# Side-chain replacements in a nanobody designed against ScmD

Target, SynChlorMet cassette protein ScmD from Marinilabiliaceae (possibly one domain): MDVSLVYRKNERFVEKAIGEEKVLVPLTDNVADMNKVYNLNEVASFIYDAIDGVKSMADLKSVLLENYEVTEEVALNDIKYFITDMVDKGVLSIKS

Starting nanobody: EVQLVESGGGLVQAGGSLRLSCVASGITGDPDFMAWYRQPPGNERDWVATIVRTNLQYADSVKGRFTVSRDNAKNTLYLQMNSLEPEDTATYYCWDLWEDIWGQGTLVTVSS

In silico complex, binder last:
């Protein structure tokens, strides 16, 4: 049984694409806090865009492998690093 | 090689409390993303709680009753379970993201 967690985005963060990268900006009372922005590089931005509240970590791995020339090990580690960092920062949460 | 060993399960009356432990051994990295799951008899494993560094998340069904904590000096993850209900009856497992491994599980039975 695949027990991979499914993740959802915190709506408190708005995103702004900058080329292939992305900036996440937290909102408080609909006001952007530009002192607490998070930058996502190209690969992180791609993973973030793939998160839809339905895809598991295994699904995210498959999507990454279809779009990048990387090994399964590298793809999975990239996703683990990204997910860990985003959950720690409150950008993502577990959708039980 | 990393191993996870759960303990602390047992029989408890409804309204009671238990504290589960998950000891990690064979460390190759810092296990900064761990979770508790449970498998009720005849059912699939359900997510219970997650600790990511200091960020804690809980399933709605256990929020306010269960608390996760970690003792890094002992490489031990804890699940404090209070106000237990018969529907909390399950085998409880800890899981580590980085090694993608499970413990053997510890059985919790809550009698009405």
């Amino acid at each position: 049984m695949d027990v991979s967690l499914v993740y959802r985005k915190n709506e408190r963060f708005v995103e702004k694409a900058i080329g292939e990268e992305k900036v996440l900006v937290p909102l408080t009372d609909n006001v952007a806090d530009m002192n607490k922005v998070y930058n996502l590089n190209e690969v992180a931005s791609f993973i973030y865009d793939a998160i839809d509240g339905v895809k598991s970590m295994a699904d995210l791995k498959s999507v990454l492998l279809e779009n990048y020339e990387v090994t399964e090990e590298v793809a999975l580690n990239d996703i683990k690093y990204f997910i860990t960092d985003m959950v720690d920062k409150g950008v993502l949460s577990i959708k039980s | 090689e990393v191993q996870l060993v759960e303990s602390g399960g047992g029989l408890v009356q409804a309204g009671g409390s238990l504290r589960l432990s998950c000891v990690a051994s064979g460390i190759t990295g810092d296990p900064d993303f761990m979770a508790w799951y449970r498998q009720p008899p005849g059912n699939e494993r359900d997510w219970v709680a997650t600790i990511v560094r200091t960020n804690l998340q809980y399933a709605d069904s256990v929020k306010g009753r269960f608390t996760v904590s970690r003792d890094n000096a002992k490489n031990t993850l804890y699940l404090q379970m209070n106000s237990l209900e018969p529907e909390d009856t399950a085998t409880y497992y800890c899981w580590d993201l980085w090694e993608d491994i499970w413990g053997q599980g510890t059985l919790v039975t809550v009698s009405s």

The target site combines a helical face (Lys80 to Asp88, with Met57 nearby), a strand segment (Leu92 to Ile94) and the N-terminal stretch. The binder meets it with all three CDR loops and part of its framework. Numbering is sequential along each chain, not by an antibody scheme.

Nothing here was made or assayed: all structures and outcomes are computed. Each step modifies the incumbent, the best design so far, and is compared with it.

## CDR2 and CDR3 along the helix

Step 1, p.Thr54Ser, ranks level with the starting design, which remains the incumbent. Either side chain only grazes target Asp88, so the lost methyl group appears dispensable. New contacts from binder Trp95 and Asp100 to target Asp2 bring no net benefit.

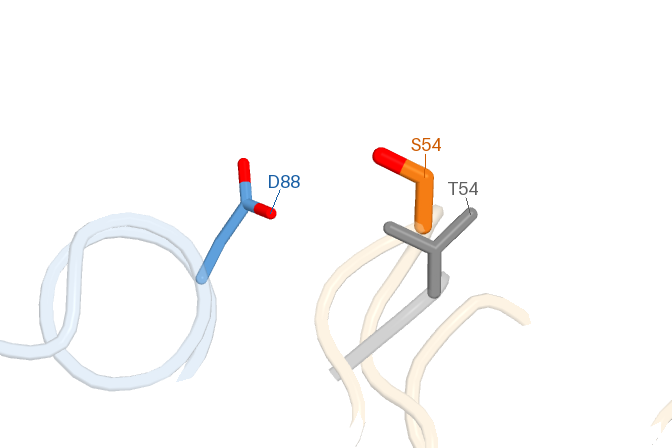
Binder p.Thr54Ser beside target Asp88, with the old side chain gray, the new one orange and the target blue. Only one of the repeated predictions is pictured each time, with dashes for its possible hydrogen bonds; a bond that most other predictions lack is treated as absent in the text.

Step 2 combines p.Val52Ala, p.Thr54Ser and p.Trp98Phe, ranks higher and becomes the incumbent. Ala52 keeps valine's contact with target Val87 but releases Thr84 and Asp88, while Ser54 still just brushes Asp88. Phe98 preserves tryptophan's backbone hydrogen bond to target Lys80 and its packing against Lys80 and Tyr81. It now reaches target Thr84, as does binder Arg53. Smaller side chains may seat the loops better, although this step cannot apportion credit.

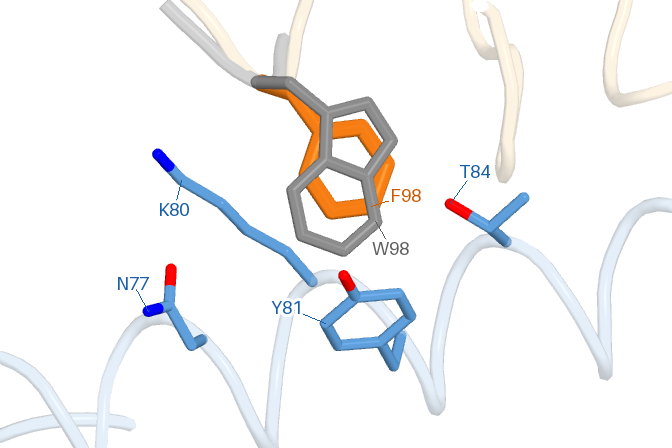
Binder p.Trp98Phe with target Asn77, Lys80, Tyr81 and Thr84.

## CDR1 and the middle of the helix

In step 3, p.Phe33Tyr ranks far lower and is discarded. Phe33 lies against target Thr84, Val87 and Ile94, whereas the tyrosine variant has no reliably predicted binding arrangement. The contacts do not explain why one added hydroxyl costs so much in this sequence.

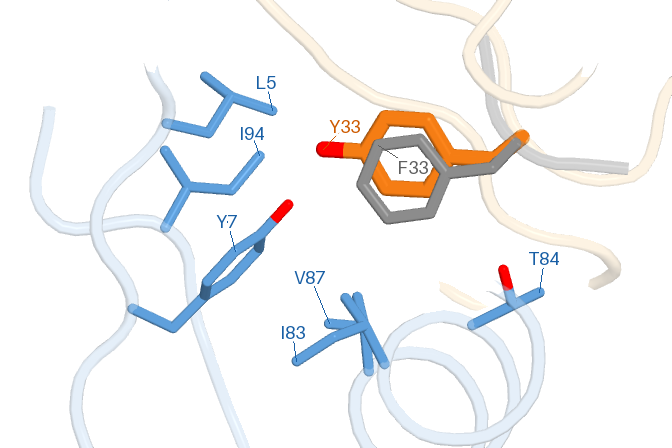
Binder p.Phe33Tyr overlaid on the incumbent's pose, with target Leu5, Tyr7, Ile83, Thr84, Val87 and Ile94.

Step 4, p.Pro31Ile, is computed to be strongly unfavorable and is dropped. Pro31 has no persistent target contact, yet the variant cannot be placed with confidence. The proline may act indirectly, by restraining the shape of CDR1.

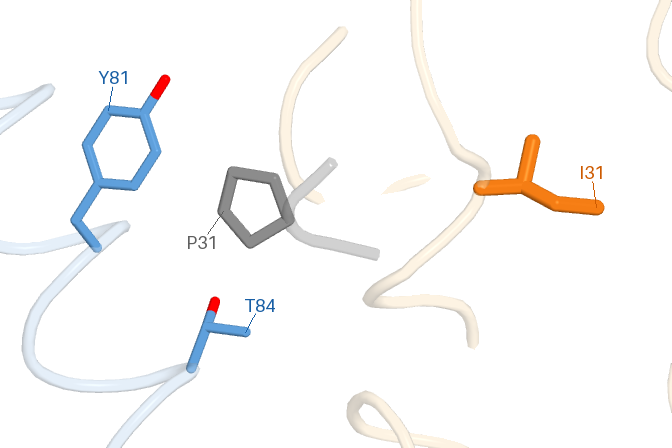
Binder p.Pro31Ile overlaid on the incumbent's pose, with target Tyr81 and Thr84.

With p.Asp30Met, p.Phe33Ser and p.Ser54Tyr, step 5 ranks far below the incumbent, which stands. No dependable pose emerges. Asp30 has no lasting contact to lose, but Ser33 removes a ring from a largely nonpolar patch, and Tyr54 adds bulk beside target Asp88. The lost ring is a plausible cause, though it is not isolated.

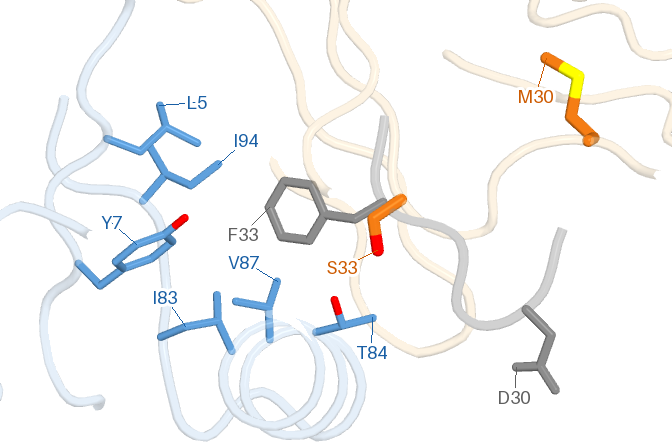
Binder p.Phe33Ser and p.Asp30Met overlaid on the incumbent's pose, with target Leu5, Tyr7, Ile83, Thr84, Val87 and Ile94.

Step 6, p.Asp32Pro, is computed to be favorable and is carried forward. Both residues only skim target Thr84, so the benefit is probably indirect: proline may stiffen CDR1, and it removes a negative charge near the target's acidic Asp85 and Asp88. Binder Asn55 gains a hydrogen bond to the backbone of target Val87, while binder Arg53 loses its salt bridge to Asp88.

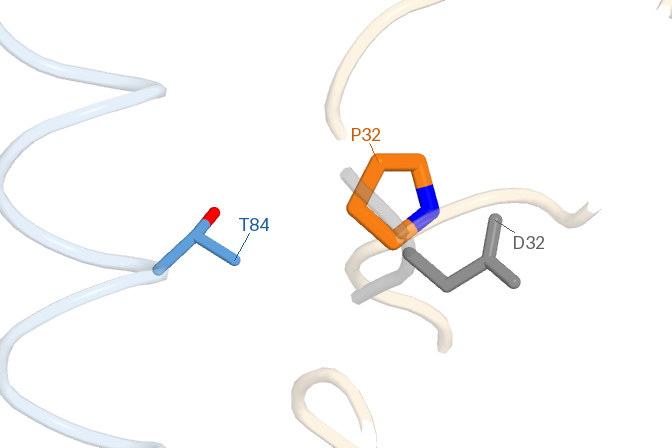
Binder p.Asp32Pro beside target Thr84.

## The Met57 and Lys80 patch and neighboring loops

Step 7 introduces p.Asn55Ser, p.Gln57Ser and p.Leu97Ile and ranks far lower, leaving the incumbent in place. The variant's position on the target is uncertain. Serine may be too short to reproduce the hydrogen bonds from Asn55 to the target backbone at Val87, or from Gln57 to that at Leu92 and Ile94. Isoleucine also reshapes the side chain resting on target Met57 and Lys80. These effects cannot be separated.

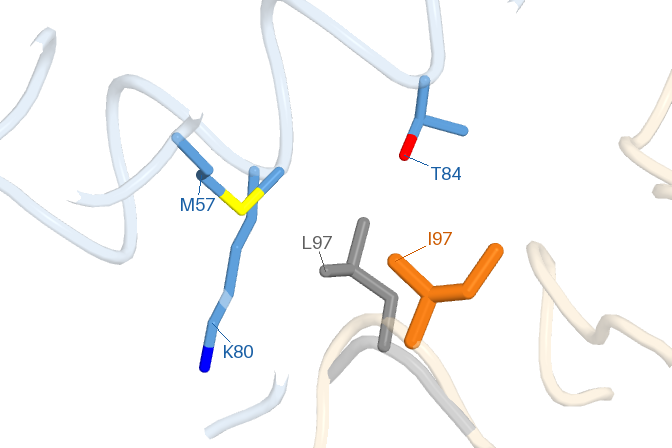
Binder p.Leu97Ile overlaid on the incumbent's pose, with target Met57, Lys80 and Thr84.

The combination of p.Gly29Phe, p.Pro32Asp and p.Leu97Phe in step 8 is computed to be highly unfavorable and is rejected. It puts a ring at a flexible position with no steady contact, undoes step 6 and enlarges the residue facing target Met57 and Lys80. Without a credible pose, the cause remains open.

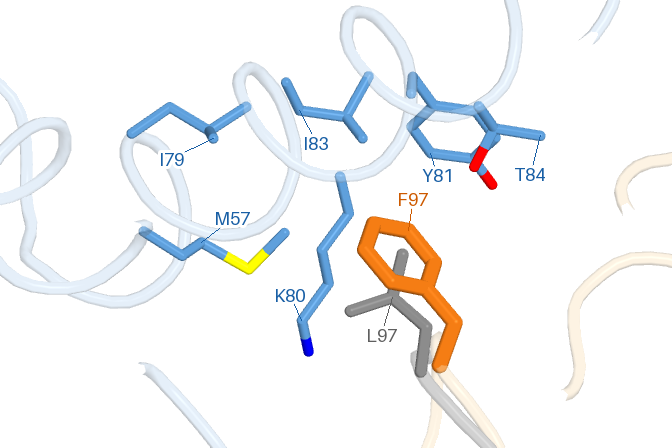
Binder p.Leu97Phe overlaid on the incumbent's pose, with target Met57, Ile79, Lys80, Tyr81, Ile83 and Thr84.

In step 9, p.Leu97Ser alone ranks far lower and is not kept. Leucine covers target Met57 and Lys80, whose side chains both offer nonpolar surface. A small polar serine would leave that surface uncovered, which probably explains why no convincing complex is predicted.

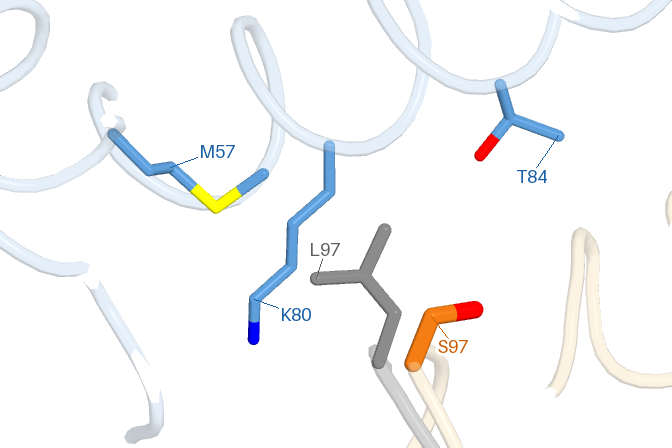
Binder p.Leu97Ser overlaid on the incumbent's pose, with target Met57, Lys80 and Thr84.

## Around Val87 and the strand

Step 10, comprising p.Pro32Asp, p.Ala52Val and p.Glu99Asp, ranks much lower and is set aside. It restores the starting residues facing target Thr84 and Val87 and shortens an acidic side chain with no stable contact. The pose is unresolved, and the individual contributions are unknown.

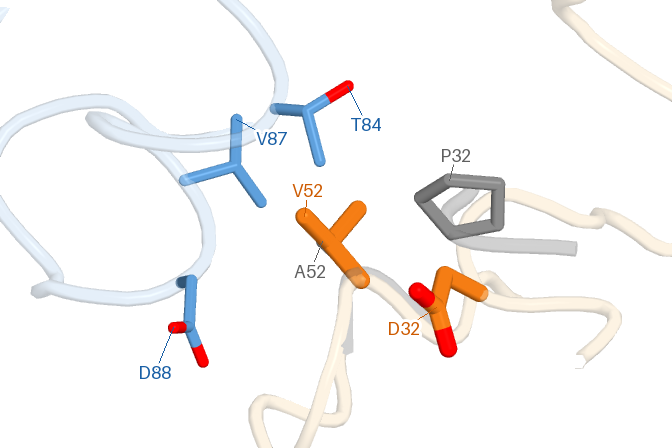
Binder p.Ala52Val and p.Pro32Asp overlaid on the incumbent's pose, with target Thr84, Val87 and Asp88.

On its own, in step 11, p.Ala52Val ranks lower, so alanine stays. Valine touches target Thr84 and Asp88 as well as Val87, and some packing is gained elsewhere. However, binder Phe33 loses target Val87, Arg53 loses Thr84, and Ser54 loses a backbone hydrogen bond to Asp88. The larger side chain seems to hold its neighbors off the helix. The milder penalty suggests that the other replacements contribute in step 10.

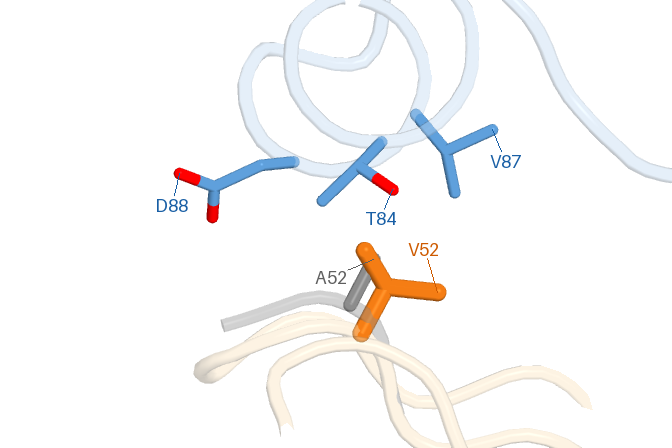
Binder p.Ala52Val with target Thr84, Val87 and Asp88.

Step 12, p.Gln57Lys, is computed to be strongly unfavorable and leaves the incumbent unchanged. Glutamine lies against target Ser93 and hydrogen-bonds to the backbone of Leu92 and Ile94, whereas the lysine variant has no trustworthy pose. An amide can both donate and accept hydrogen bonds along a strand edge. Lysine is charged and can only donate, a likely mismatch.

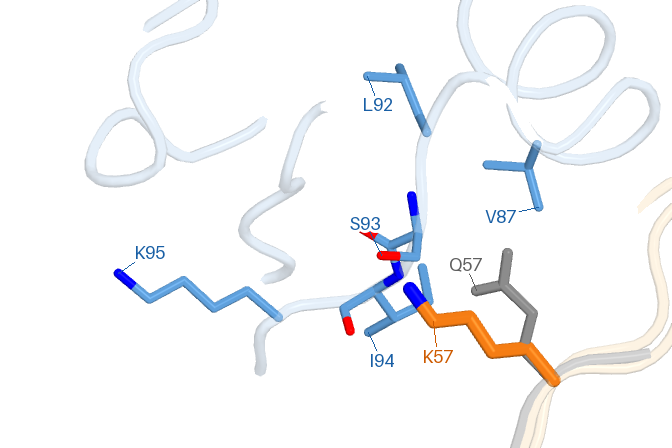
Binder p.Gln57Lys overlaid on the incumbent's pose, with target Val87, Leu92, Ser93, Ile94 and Lys95.

## Across the nonpolar surface

Step 13 applies p.Thr50Arg, p.Trp95Tyr and p.Phe98Met, ranks far lower and is discarded. Arg50 brings a long, charged side chain where threonine lightly touches target Ile94. Tyr95 shrinks the ring against target Leu5, and Met98 removes the ring against Lys80 and Tyr81. Any of these could account for the lack of a well-defined complex.

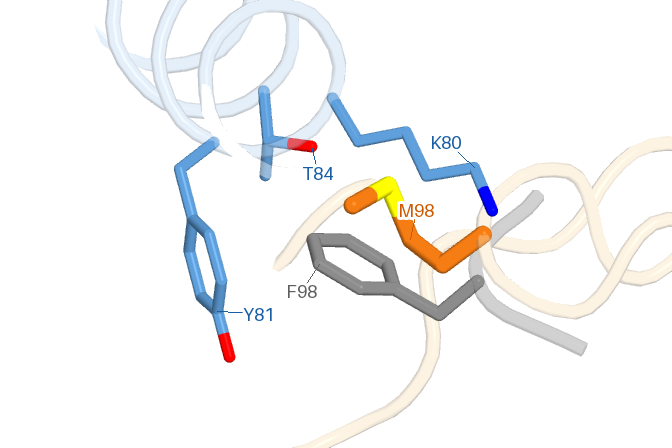
Binder p.Phe98Met overlaid on the incumbent's pose, with target Lys80, Tyr81 and Thr84.

Together, p.Pro31Leu, p.Met34Arg and p.Leu97Phe rank lower in step 14 and are not adopted. Phe97 retains target Met57 and Lys80 and adds Ile83, so a ring can fit here. Positions 31 and 34 make no steady contact before or after, and the contacts do not explain the decline. Loss of the proline, or a charge at the normally inward-facing position 34, may disturb CDR1.

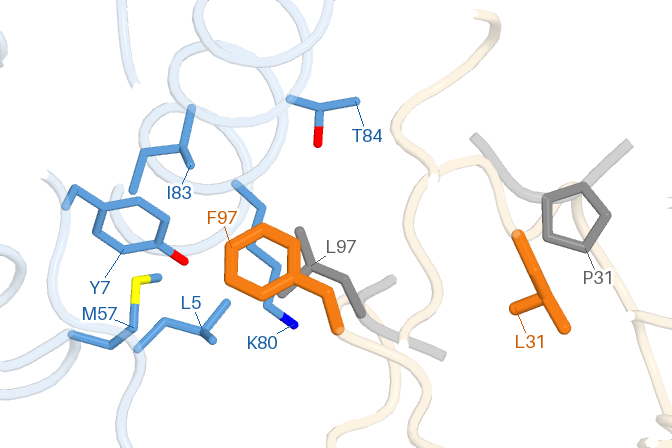
Binder p.Leu97Phe and p.Pro31Leu with target Leu5, Tyr7, Met57, Lys80, Ile83 and Thr84.

Step 15, with p.Phe33Leu, p.Arg53Asn and p.Gln57Met, is computed to be highly unfavorable, and the incumbent holds. It removes the ring on target Thr84 and Val87, the positive charge beside Asp88, and the amide that pairs with the strand. No pose is established, and the losses may compound one another.

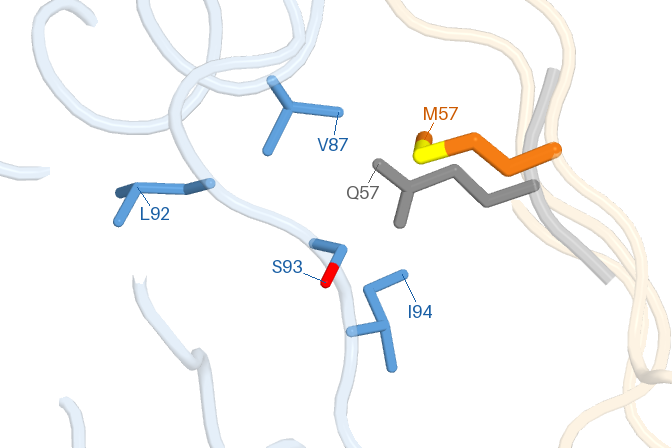
Binder p.Gln57Met with target Val87, Leu92, Ser93 and Ile94.

In step 16, p.Thr50Ser, p.Leu97Ile and p.Asp100Val rank far lower and are dropped, with no reliable placement. Thr50 and Asp100 make only glancing contact with target Ile94 and Met1, respectively. As in step 7, isoleucine's branching near the backbone may suit target Met57 and Lys80 poorly, but it is never tested alone.

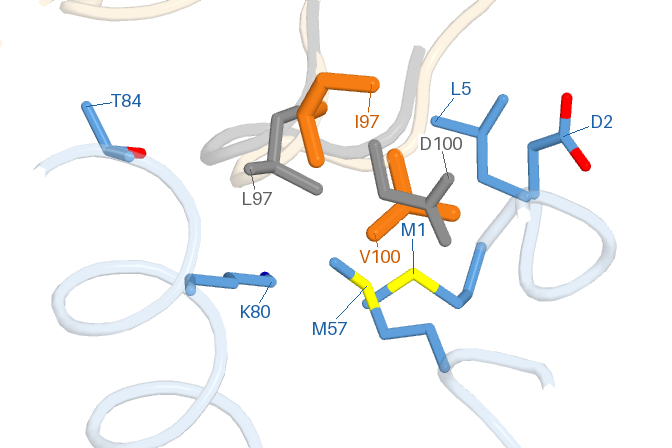
Binder p.Leu97Ile and p.Asp100Val overlaid on the incumbent's pose, with target Met1, Asp2, Leu5, Met57, Lys80 and Thr84.

Step 17 repeats p.Phe33Tyr, which now ranks higher and gives a new incumbent. The ring stays on target Thr84 and Val87, and its hydroxyl forms a hydrogen bond with target Tyr7. Binder Thr50 also packs against target Ile94, and Gln57 against Val87. Only Pro32 distinguishes this variant from that of step 3, suggesting that the proline positions the ring so its hydroxyl finds a partner.

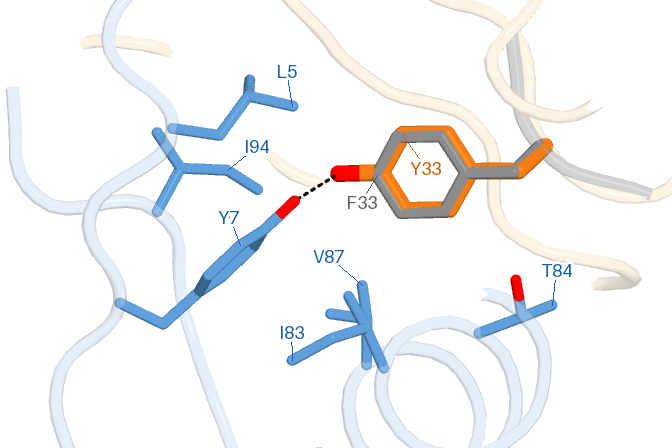
Binder p.Phe33Tyr with target Leu5, Tyr7, Ile83, Thr84, Val87 and Ile94.

## The resulting interface

The step 17 design is the best overall, ranking far higher than the start, with a confidently predicted interface. It carries p.Asp32Pro, p.Phe33Tyr, p.Val52Ala, p.Thr54Ser and p.Trp98Phe.

Final nanobody: EVQLVESGGGLVQAGGSLRLSCVASGITGDPPYMAWYRQPPGNERDWVATIARSNLQYADSVKGRFTVSRDNAKNTLYLQMNSLEPEDTATYYCWDLFEDIWGQGTLVTVSS

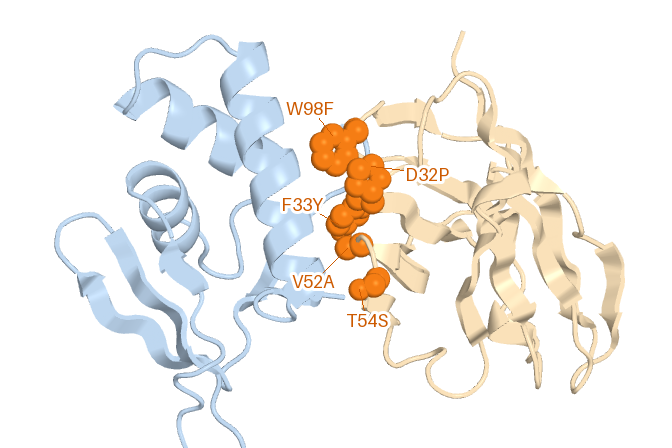
The final complex, with the target pale blue, the binder pale orange and side chains that differ from the start as orange spheres.

The predictions favor an aromatic ring at binder position 33 over target Thr84 and Val87, with tyrosine preferred when Pro32 precedes it. They also favor retaining Pro31, a small alanine at 52 against target Val87, the Gln57 amide along the target strand, and leucine at 97 over target Met57 and Lys80.

Support is less direct for binder Phe98 against target Lys80 and Tyr81, for Trp95 against Leu5, and for binder Arg53, Ser54 and Asn55 around the target's acidic Asp85 and Asp88. The computed outcomes argue against extra bulk at binder position 52, lysine at 57, a small polar residue at 97 and loss of either CDR1 proline, even though neither proline makes appreciable contact with the target.